The target was an HTH LytTR-type domain-containing protein from Prevotellaceae, of which the sequence used here may be a single domain. The site lay on a mainly helical surface beside a short strand, where charged, polar and hydrophobic side chains sit close together.

Target sequence: MDKKYILLSNSNTLIKIPIECLVCIMSDGSYSIVSLIDRTTYTFSFNLHSFEIFLESQLGLESQKFIRVGKSLIVNSEYIFSIDIQKQEIVLSDHEMRIKLHQKASKEALKELKSIIEESINKKRIKI

The binder was a nanobody (VHH), with this starting sequence: EVQLVESGGGLVQAGGSLRLSCVASGITKKLNVVAWYRQPPGNERDWVATIHGDRTVPADSVKGRFTVSRDNAKNTLYLQMNSLEPEDTATYYCWDNNHRIWGQGTLVTVSS

Computed backbone of the complex, before any changes:
Amino acid sequence: MDKKYILLSNSNTLIKIPIECLVCIMSDGSYSIVSLIDRTTYTFSFNLHSFEIFLESQLGLESQKFIRVGKSLIVNSEYIFSIDIQKQEIVLSDHEMRIKLHQKASKEALKELKSIIEESINKKRIKI
Amino acid sequence: EVQLVESGGGLVQAGGSLRLSCVASGITKKLNVVAWYRQPPGNERDWVATIHGDRTVPADSVKGRFTVSRDNAKNTLYLQMNSLEPEDTATYYCWDNNHRIWGQGTLVTVSS
């Protein structure tokens, strides 16, 4: 596997993002906001459904690390630090804790995300 | 218990056609972002095409030859494969992003 990046483009801008730098994508209803590990953000007029197709078409199998959370959020599962259903909050952080992003999601969306993460962990433990 | 079951694979001559089906059962959400992947013998699983709502996006290698469609009433995804080539030989899998599950696969063999 040589390169893992995504290309995002509009009429005025082309950006090439290594997937390890992409932390989350959030919708505000009209726009999608891409957040990177260096805290830079980029805004696009694409909706999150279009981003899901975009991720899959460019990354294939690697796109599966990006998980849809409710209507308004896609997270890179490598960056999930904590999920708090009661506070309706997910915290995204890199392994060295240099970035810490707080995002909101519904209790139902967070229950689903927590279950997805737990199932992944359990499958690894079963192999041991 | 959510399951995806692929069917329709088999042996076909180059230039021929096949239609694959992926039937979902036990689902708790709509089949929203669903894709076909294929695994050629001895190789990794490769993306073939995605459908989301009415939008479809095929991989460049199958564009114009493969068409993805969906029947929401039957919770079924289809892959119509035309102008098949020996390099299309693979086990074909469906993937549902909402439930994050794979089907068990259906083998397609294209002979020259």
């Amino acid at each position: 596997m040589d390169k893992k990046y995504i290309l995002l483009s509009n009429s005025n801008t082309l950006i090439k993002i290594p997937i390890e730098c992409l932390v989350c994508i959030m919708s505000d209803g009209s726009y999608s906001i891409v957040s990177l590990i260096d805290r830079t953000t980029y805004t696009f007029s694409f909706n999150l459904h279009s981003f899901e197709i975009f991720l899959e078409s460019q990354l294939g199998l690697e796109s599966q690390k990006f998980i849809r959370v409710g209507k308004s959020l896609i997270v890179n599962s490598e960056y999930i630090f904590s999920i708090d259903i009661q506070k309706q909050e997910i915290v995204l952080s890199d392994h060295e804790m240099r970035i810490k992003l707080h995002q909101k999601a519904s209790k139902e969306a967070l229950k689903e995300l927590k279950s997805i993460i737990e199932e992944s962990i359990n499958k690894k433990r079963i192999k041991i | 218990e959510v399951q995806l079951v692929e069917s329709g694979g088999g042996l076909v001559q180059a230039g021929g056609s096949l239609r694959l089906s992926c039937v979902a059962s036990g689902i708790t959400k709509k089949l929203n972002v669903v894709a076909w992947y294929r695994q050629p013998p001895g190789n990794e699983r490769d993306w073939v095409a995605t459908i989301h709502g009415d939008r479809t996006v095929p991989a460049d290698s199958v564009k114009g030859r493969f068409t993805v469609s969906r029947d929401n009433a039957k919770n079924t995804l289809y892959l119509q494969m035309n102008s098949l080539e020996p390099e299309d030989t693979a086990t074909y899998y469906c993937w549902d992003n909402n439930h994050r599950i794979w089907g068990q696969g259906t083998l397609v063999t294209v002979s020259s």

Residues are numbered sequentially along each chain, not by an antibody scheme. All structures were predicted, and every effect described rests on a computed assessment of the interface rather than a measurement. Each round made one or more swaps in the parent, the best design up to that point.

Round 1 made Asn97→Arg in CDR3, where the asparagine was hydrogen-bonded to target Glu52. In this binder, the swap did not appreciably alter predicted binding, and the parent was retained. The arginine formed a salt bridge with target Glu56, while binder Thr50 stopped packing against that glutamate. One polar contact had apparently been traded for another of similar worth.

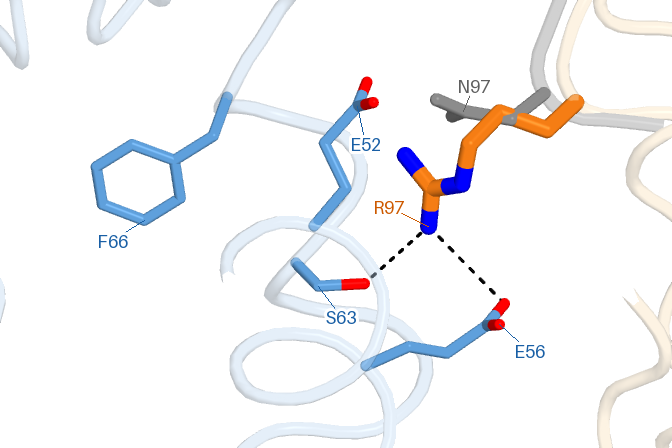
Asn97→Arg near target Glu52 and Glu56, with the old side chain in gray, the new one in orange and target residues in blue. Each close-up shows one of several predicted models, with close polar atoms joined by dashes; the text follows the consensus of the predictions, so the two can differ.

Round 2 made Arg100→Gln in CDR3. The arginine hydrogen-bonded to the backbone of target Gln64 and lay against target Ile67 and Ile116. The change sharply decreased predicted affinity and was dropped. The variant could not be placed on the target with confidence. Arginine's long aliphatic stem can cover hydrophobic residues while its tip reaches a backbone carbonyl, and glutamine was probably too short to do both.

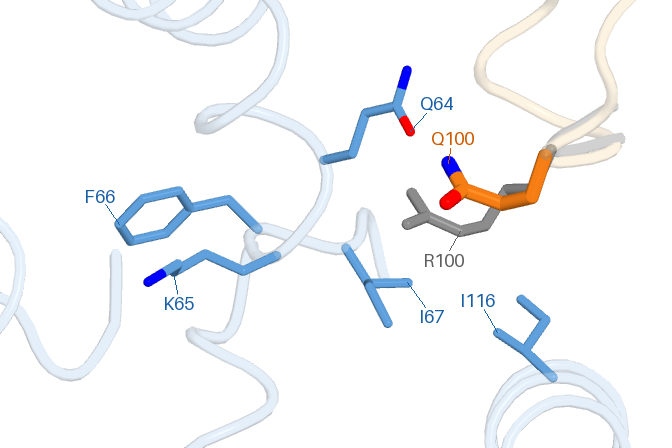
Arg100→Gln, laid onto the parent's pose, near target Gln64, Ile67 and Ile116.

Round 3 combined Lys29→Ala/Ala35→Pro/Arg100→Asn. In CDR1, Lys29 formed a salt bridge with target Glu112 and Ala35 only grazed target Glu56, while Arg100 held the contacts just described. The parent remained by far the better predicted binder. No reliable complex emerged. Shortening Arg100 was a plausible cause, but the lost charge at 29 and the rigid proline could also have contributed.

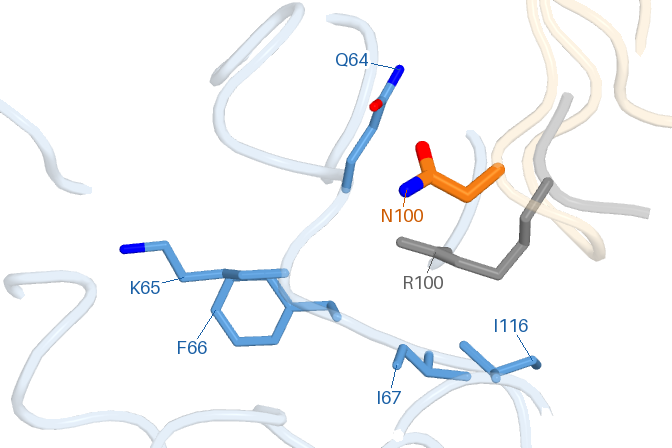
Arg100→Asn, laid onto the parent's pose, near target Gln64, Ile67 and Ile116.

Round 4 made Thr50→Asn/Arg55→His/Arg100→Gln. In CDR2, Thr50 hydrogen-bonded to and packed against target Glu56, and Arg55 rested on target Ile53; Arg100 again bridged target Gln64 and the two isoleucines. This variant was expected to bind far less tightly than the parent and was set aside. Its binding mode was uncertain. Since Arg100→Gln had been as damaging alone, little could be learned about the CDR2 swaps.

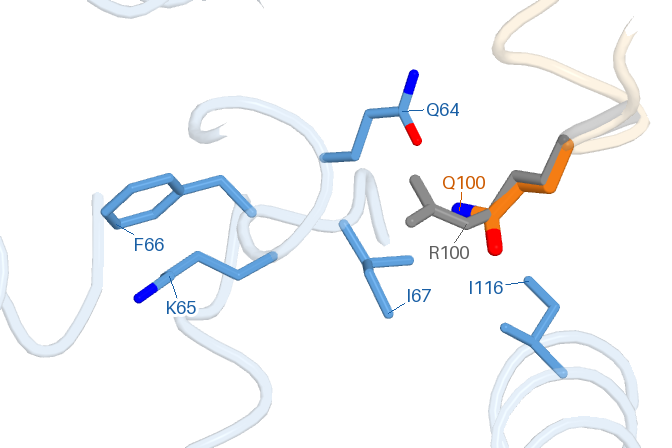
Arg100→Gln, laid onto the parent's pose, beside target Gln64, Phe66, Ile67 and Ile116.

Round 5 made Lys29→Gly, replacing the CDR1 side chain that paired with target Glu112. The swap made the modelled binding much worse and was not kept. No dependable pose was found. Glycine both removes the charge and loosens the backbone, so the cause may have been a more flexible CDR1 as much as the missing salt bridge.

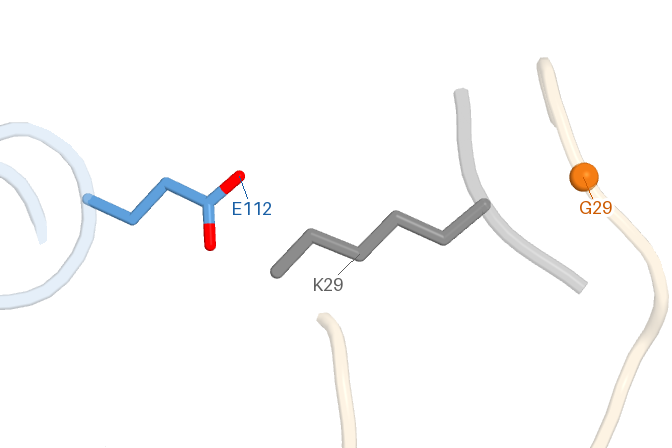
Lys29→Gly, laid onto the parent's pose, with target Glu112.

Round 6 made Asn98→Arg at a CDR3 position with no persistent target contact. With this swap the binder was predicted to bind better, and it became the parent. The arginine had no stable partner either, and binder Thr50 lost its packing against target Glu56, so the contacts did not explain the gain. Added positive charge near the target's glutamates was one possibility.

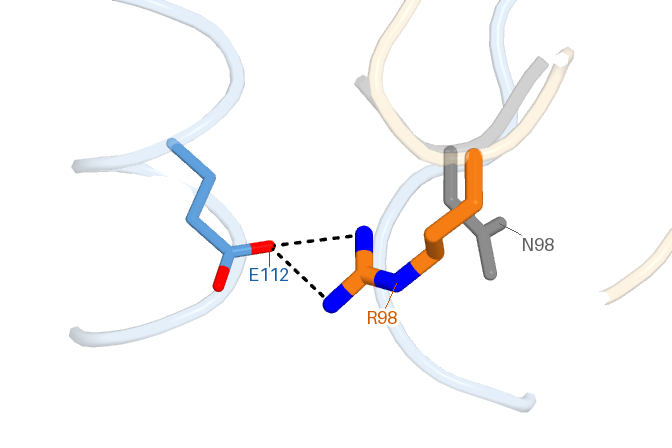
Asn98→Arg with target Glu112.

Round 7 made Arg55→Ile in CDR2. In the new parent, this arginine hydrogen-bonded to target Ser50 as well as packing on target Ile53. Predicted binding was essentially unchanged, and the parent stayed. Isoleucine kept the Ile53 contact but gave up the hydrogen bond, while binder His52 gained one to target His49. A nonpolar contact therefore seemed sufficient at position 55.

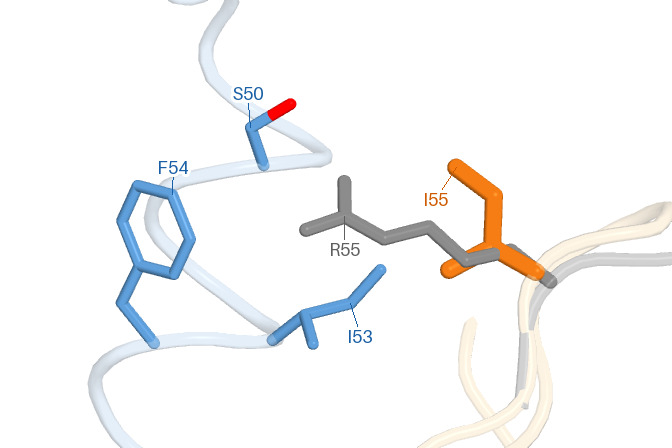
Arg55→Ile near target Ser50, Ile53 and Phe54.

Round 8 made Thr50→Pro, at the CDR2 residue hydrogen-bonded to target Glu56. The change greatly decreased computed affinity and was discarded. Proline packed against Glu56, and binder His52 gained a hydrogen bond to target His49. Proline cannot donate a hydrogen bond, however, so it probably left the glutamate less well satisfied, and its ring may have strained the local backbone.

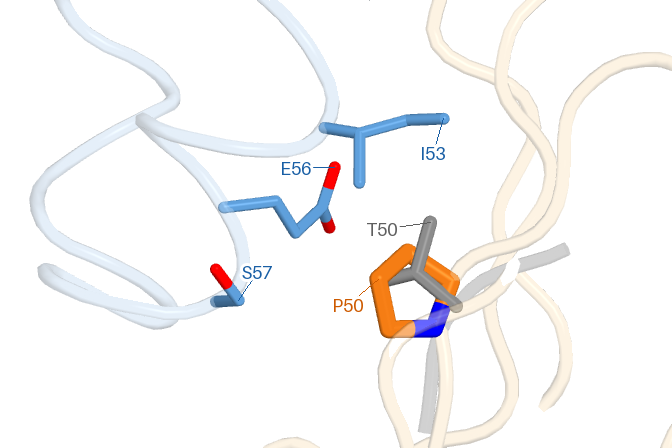
Thr50→Pro near target Ile53, Glu56 and Ser57.

Round 9 combined Asn32→Ile/Trp95→Tyr/Arg100→Ser. Asn32 in CDR1 hydrogen-bonded to target His49, Trp95 in CDR3 lay against target Gln64, and Arg100 bonded to the Gln64 backbone while touching target Ile116. The parent was predicted to be much the stronger binder and was retained. The variant had no well-defined position on the target. Both residues holding Gln64 had changed along with a polar CDR1 contact, so no single swap could be blamed.

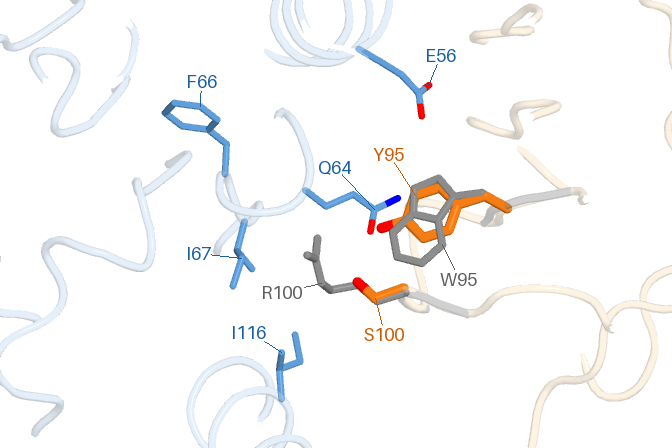
Trp95→Tyr and Arg100→Ser, laid onto the parent's pose, near target Glu56, Gln64 and Ile116.

Round 10 made Val33→Thr/Val57→Leu/Arg98→Ile. Val33 in CDR1 packed against target Glu52, Val57 in CDR2 packed against target Ile53, and Arg98 had no lasting contact. The variant was expected to bind far less tightly and was not pursued. It gave no trustworthy complex. Removal of the helpful arginine may have mattered, although the effects of the two modest valine swaps could not be separated from it.

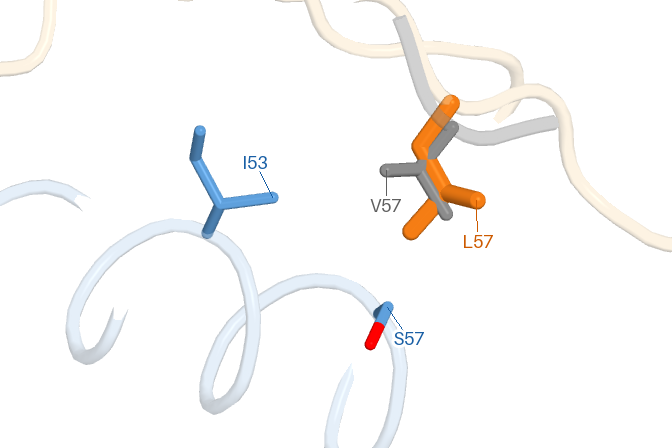
Val57→Leu near target Ile53 and Ser57.

Round 11 made Thr50→Arg/Asn97→Tyr/Arg98→Phe. Thr50 and Asn97 hydrogen-bonded to target Glu56 and Glu52, respectively, while Arg98 lacked a regular partner. Together the swaps made predicted binding much worse, and the parent stood. The docking was again uncertain. Replacing two small polar residues with bulky ones may have crowded the helix, and the charge at 98 was lost at the same time.

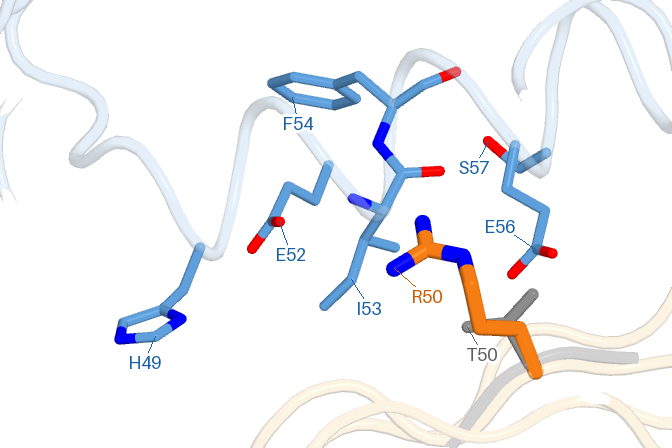
Thr50→Arg, laid onto the parent's pose, near target Glu52, Ile53, Glu56 and Ser57.

Round 12 made Val33→Phe, at the CDR1 residue resting on target Glu52. The binder was now predicted to bind better, and it replaced the parent. Phenylalanine also packed on Glu52. Binder His52 gained a hydrogen bond to that glutamate and a backbone hydrogen bond with target His49, and binder Thr50 packed against target Glu56 again, although binder Asn97 lost its bond to Glu52. The larger ring probably covered more of the glutamate's aliphatic stem and helped seat CDR2 against the helix.

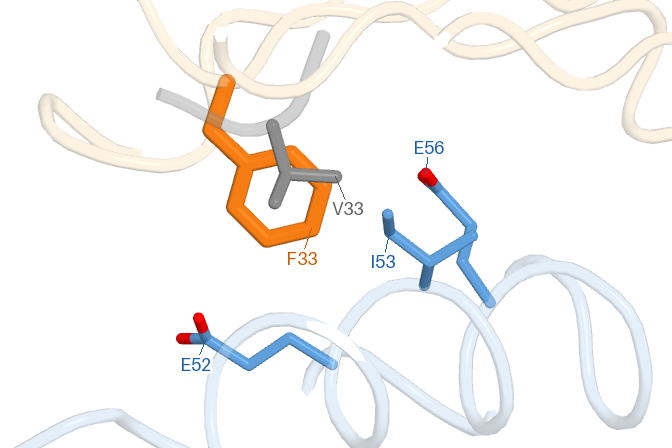
Val33→Phe near target Glu52, Ile53 and Glu56.

Round 13 combined Arg55→Ile/Pro58→Ala/His99→Arg. Arg55 contacted target Ser50 and Ile53, whereas Pro58 in CDR2 and His99 in CDR3 had no consistent partners. The combination boosted predicted binding, and all three swaps were carried forward. Ile55 packed on Ile53, but neither Ala58 nor Arg99 made a steady contact, so the contacts did not account for the gain. Arg55→Ile had been neutral in an earlier parent, and the other two were never tried alone. Binder Lys29 and Arg98, both paired with target Glu112 in the outgoing parent, lost those salt bridges, suggesting that Glu112 was dispensable here.

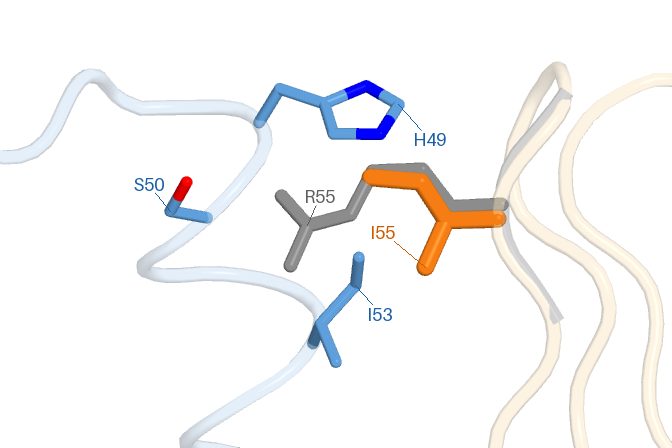
Arg55→Ile near target His49, Ser50 and Ile53.

Round 14 made Phe33→Thr/Arg98→Asn/Arg100→Phe. Phe33 packed on target Glu52. Arg98 now formed a salt bridge with that glutamate and lay against target Arg68 despite their like charges, while Arg100 engaged target Gln64 and Ile116. The changes sharply decreased predicted affinity and were rejected. No convincing pose remained. The variant had given up two earlier gains and the backbone hydrogen bond from position 100, any of which could have contributed.

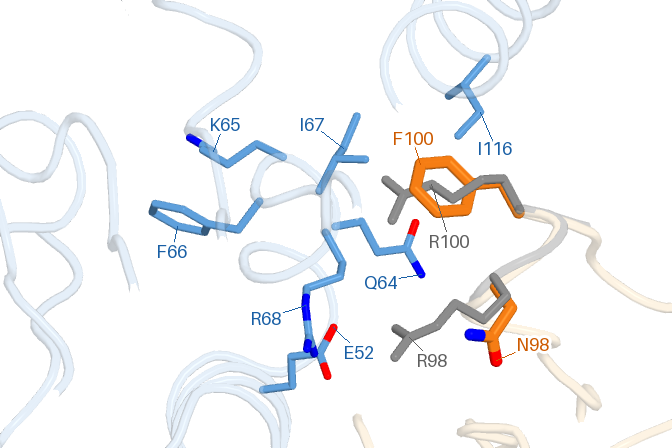
Arg98→Asn and Arg100→Phe, laid onto the parent's pose, near target Glu52, Gln64, Arg68 and Ile116.

Round 15 made Arg100→Ser alone, replacing the side chain that bonded to the backbone of target Gln64 and packed against Gln64 and Ile116. The parent remained far ahead in predicted binding and was kept. The variant adopted a different pose, with the serine hydrogen-bonded to target Arg68. As with glutamine, a shorter polar residue seemed unable to hold the original arrangement.

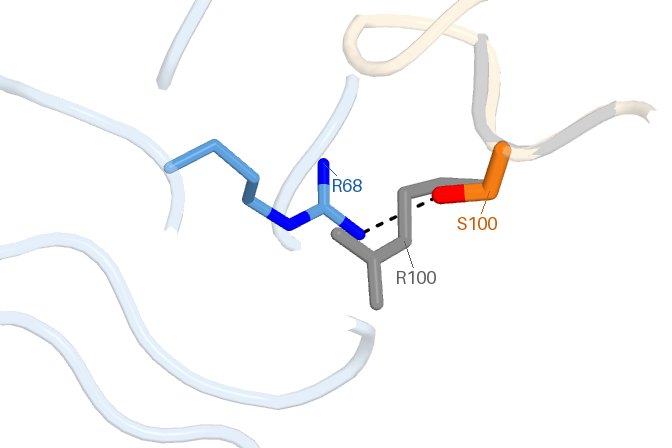
Arg100→Ser with target Arg68, the parent laid onto the variant's pose.

Round 16 made Phe33→Ser, at the ring covering target Glu52. Taken alone, this variant was expected to bind less tightly, and it was dropped. Serine made no lasting contact. Binder His52 gained packing against Glu52 and a hydrogen bond to target His49, but these apparently did not compensate. Together with round 12, this suggested that position 33 benefited from a large nonpolar surface.

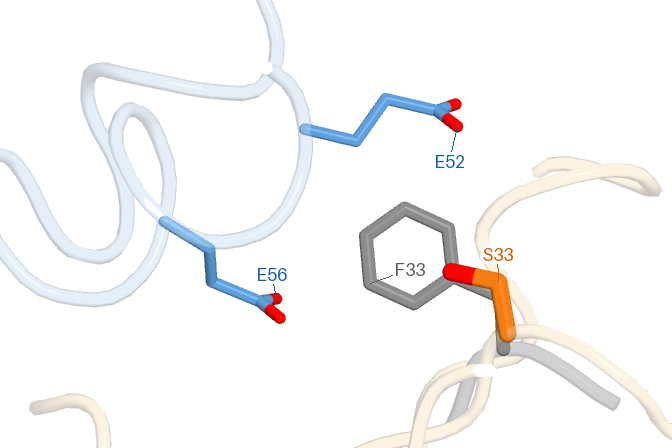
Phe33→Ser near target Glu52 and Glu56.

Round 17 combined Phe33→Lys/Thr50→Gly/Trp95→Leu, at residues packed against target Glu52, Glu56 and Gln64, respectively; Thr50 also hydrogen-bonded to Glu56. The swaps made computed binding much worse and were not adopted. Lysine packed on Glu52 and formed a salt bridge with it, but came close to the positive target Arg68. Glycine made no steady contact, and leucine only brushed Glu56 and Gln64. Binder Asn97 gained a hydrogen bond to Glu56, while binder His52 lost its packing on target His49 and its bond to Glu52. The new salt bridge probably could not offset such widespread losses.

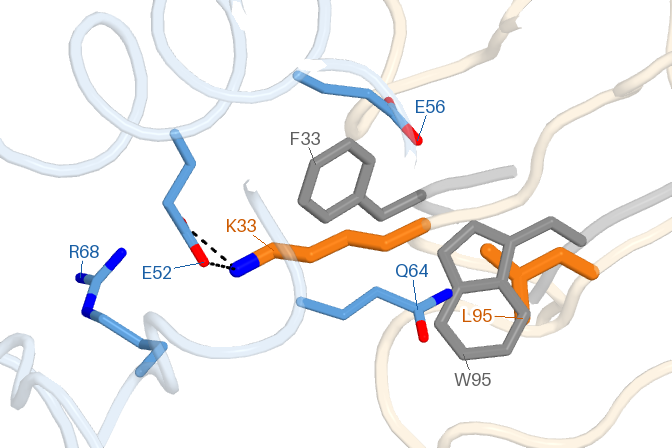
Phe33→Lys and Trp95→Leu near target Glu52, Glu56, Gln64 and Arg68.

Round 18 made Trp95→Leu alone, at the CDR3 residue lying against target Gln64. The binder was predicted to bind worse, and the parent was retained. Leucine scarcely reached Gln64 or target Glu56, although binder His52 and Asn97 gained hydrogen bonds to target His49 and Glu56, respectively. The broad indole ring probably filled space that leucine could not. The loss was smaller than in round 17, implying that the swaps at 33 and 50, singly or together, had added to that decline.

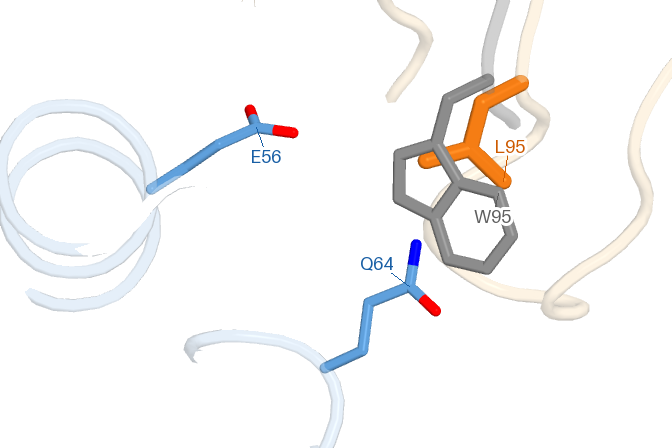
Trp95→Leu near target Glu56 and Gln64.

The best design was therefore that of round 13, carrying Val33→Phe/Arg55→Ile/Pro58→Ala/Asn98→Arg/His99→Arg. It was predicted to bind far better than the starting nanobody, with a confidently modelled interface.

Final sequence: EVQLVESGGGLVQAGGSLRLSCVASGITKKLNFVAWYRQPPGNERDWVATIHGDITVAADSVKGRFTVSRDNAKNTLYLQMNSLEPEDTATYYCWDNRRRIWGQGTLVTVSS

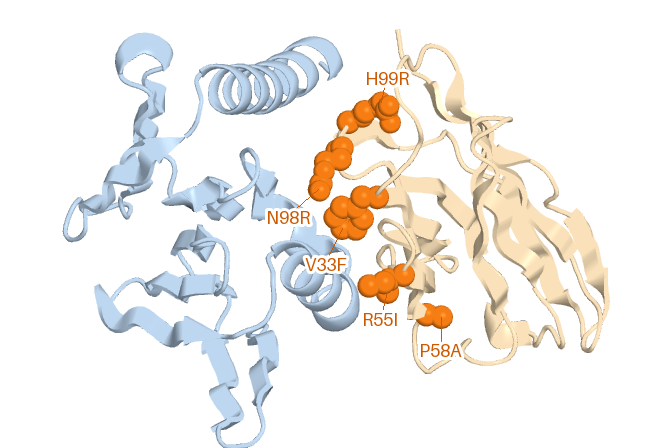
The final complex, with the target in pale blue, the binder in pale orange and side chains that differ from the start as orange spheres.

Overall, the predictions favored a binder that covered the target helix from His49 to Ser57 and also held target Gln64. At Gln64, they favored a long arginine at binder position 100, bonding to the backbone and reaching target Ile116, together with a broad tryptophan at 95. Target Glu52 was best served by an aromatic ring at binder position 33, accompanied by a hydrogen bond from His52 and a salt bridge from Arg98. Target Glu56 suited a small hydrogen-bond donor such as binder Thr50, while target Ile53 accepted packing from either arginine or isoleucine at 55, alongside Val57. Binder framework residues Tyr37, Arg45, Trp47 and Trp102 completed the interface over target Glu56, Ser57, Gly60 and Leu61, although none was varied. The predictions disfavored shorter side chains at binder position 100, smaller ones at 33 and 95, proline at 50 and glycine at 29, and a new salt bridge or hydrogen bond did not in itself make a better predicted binder.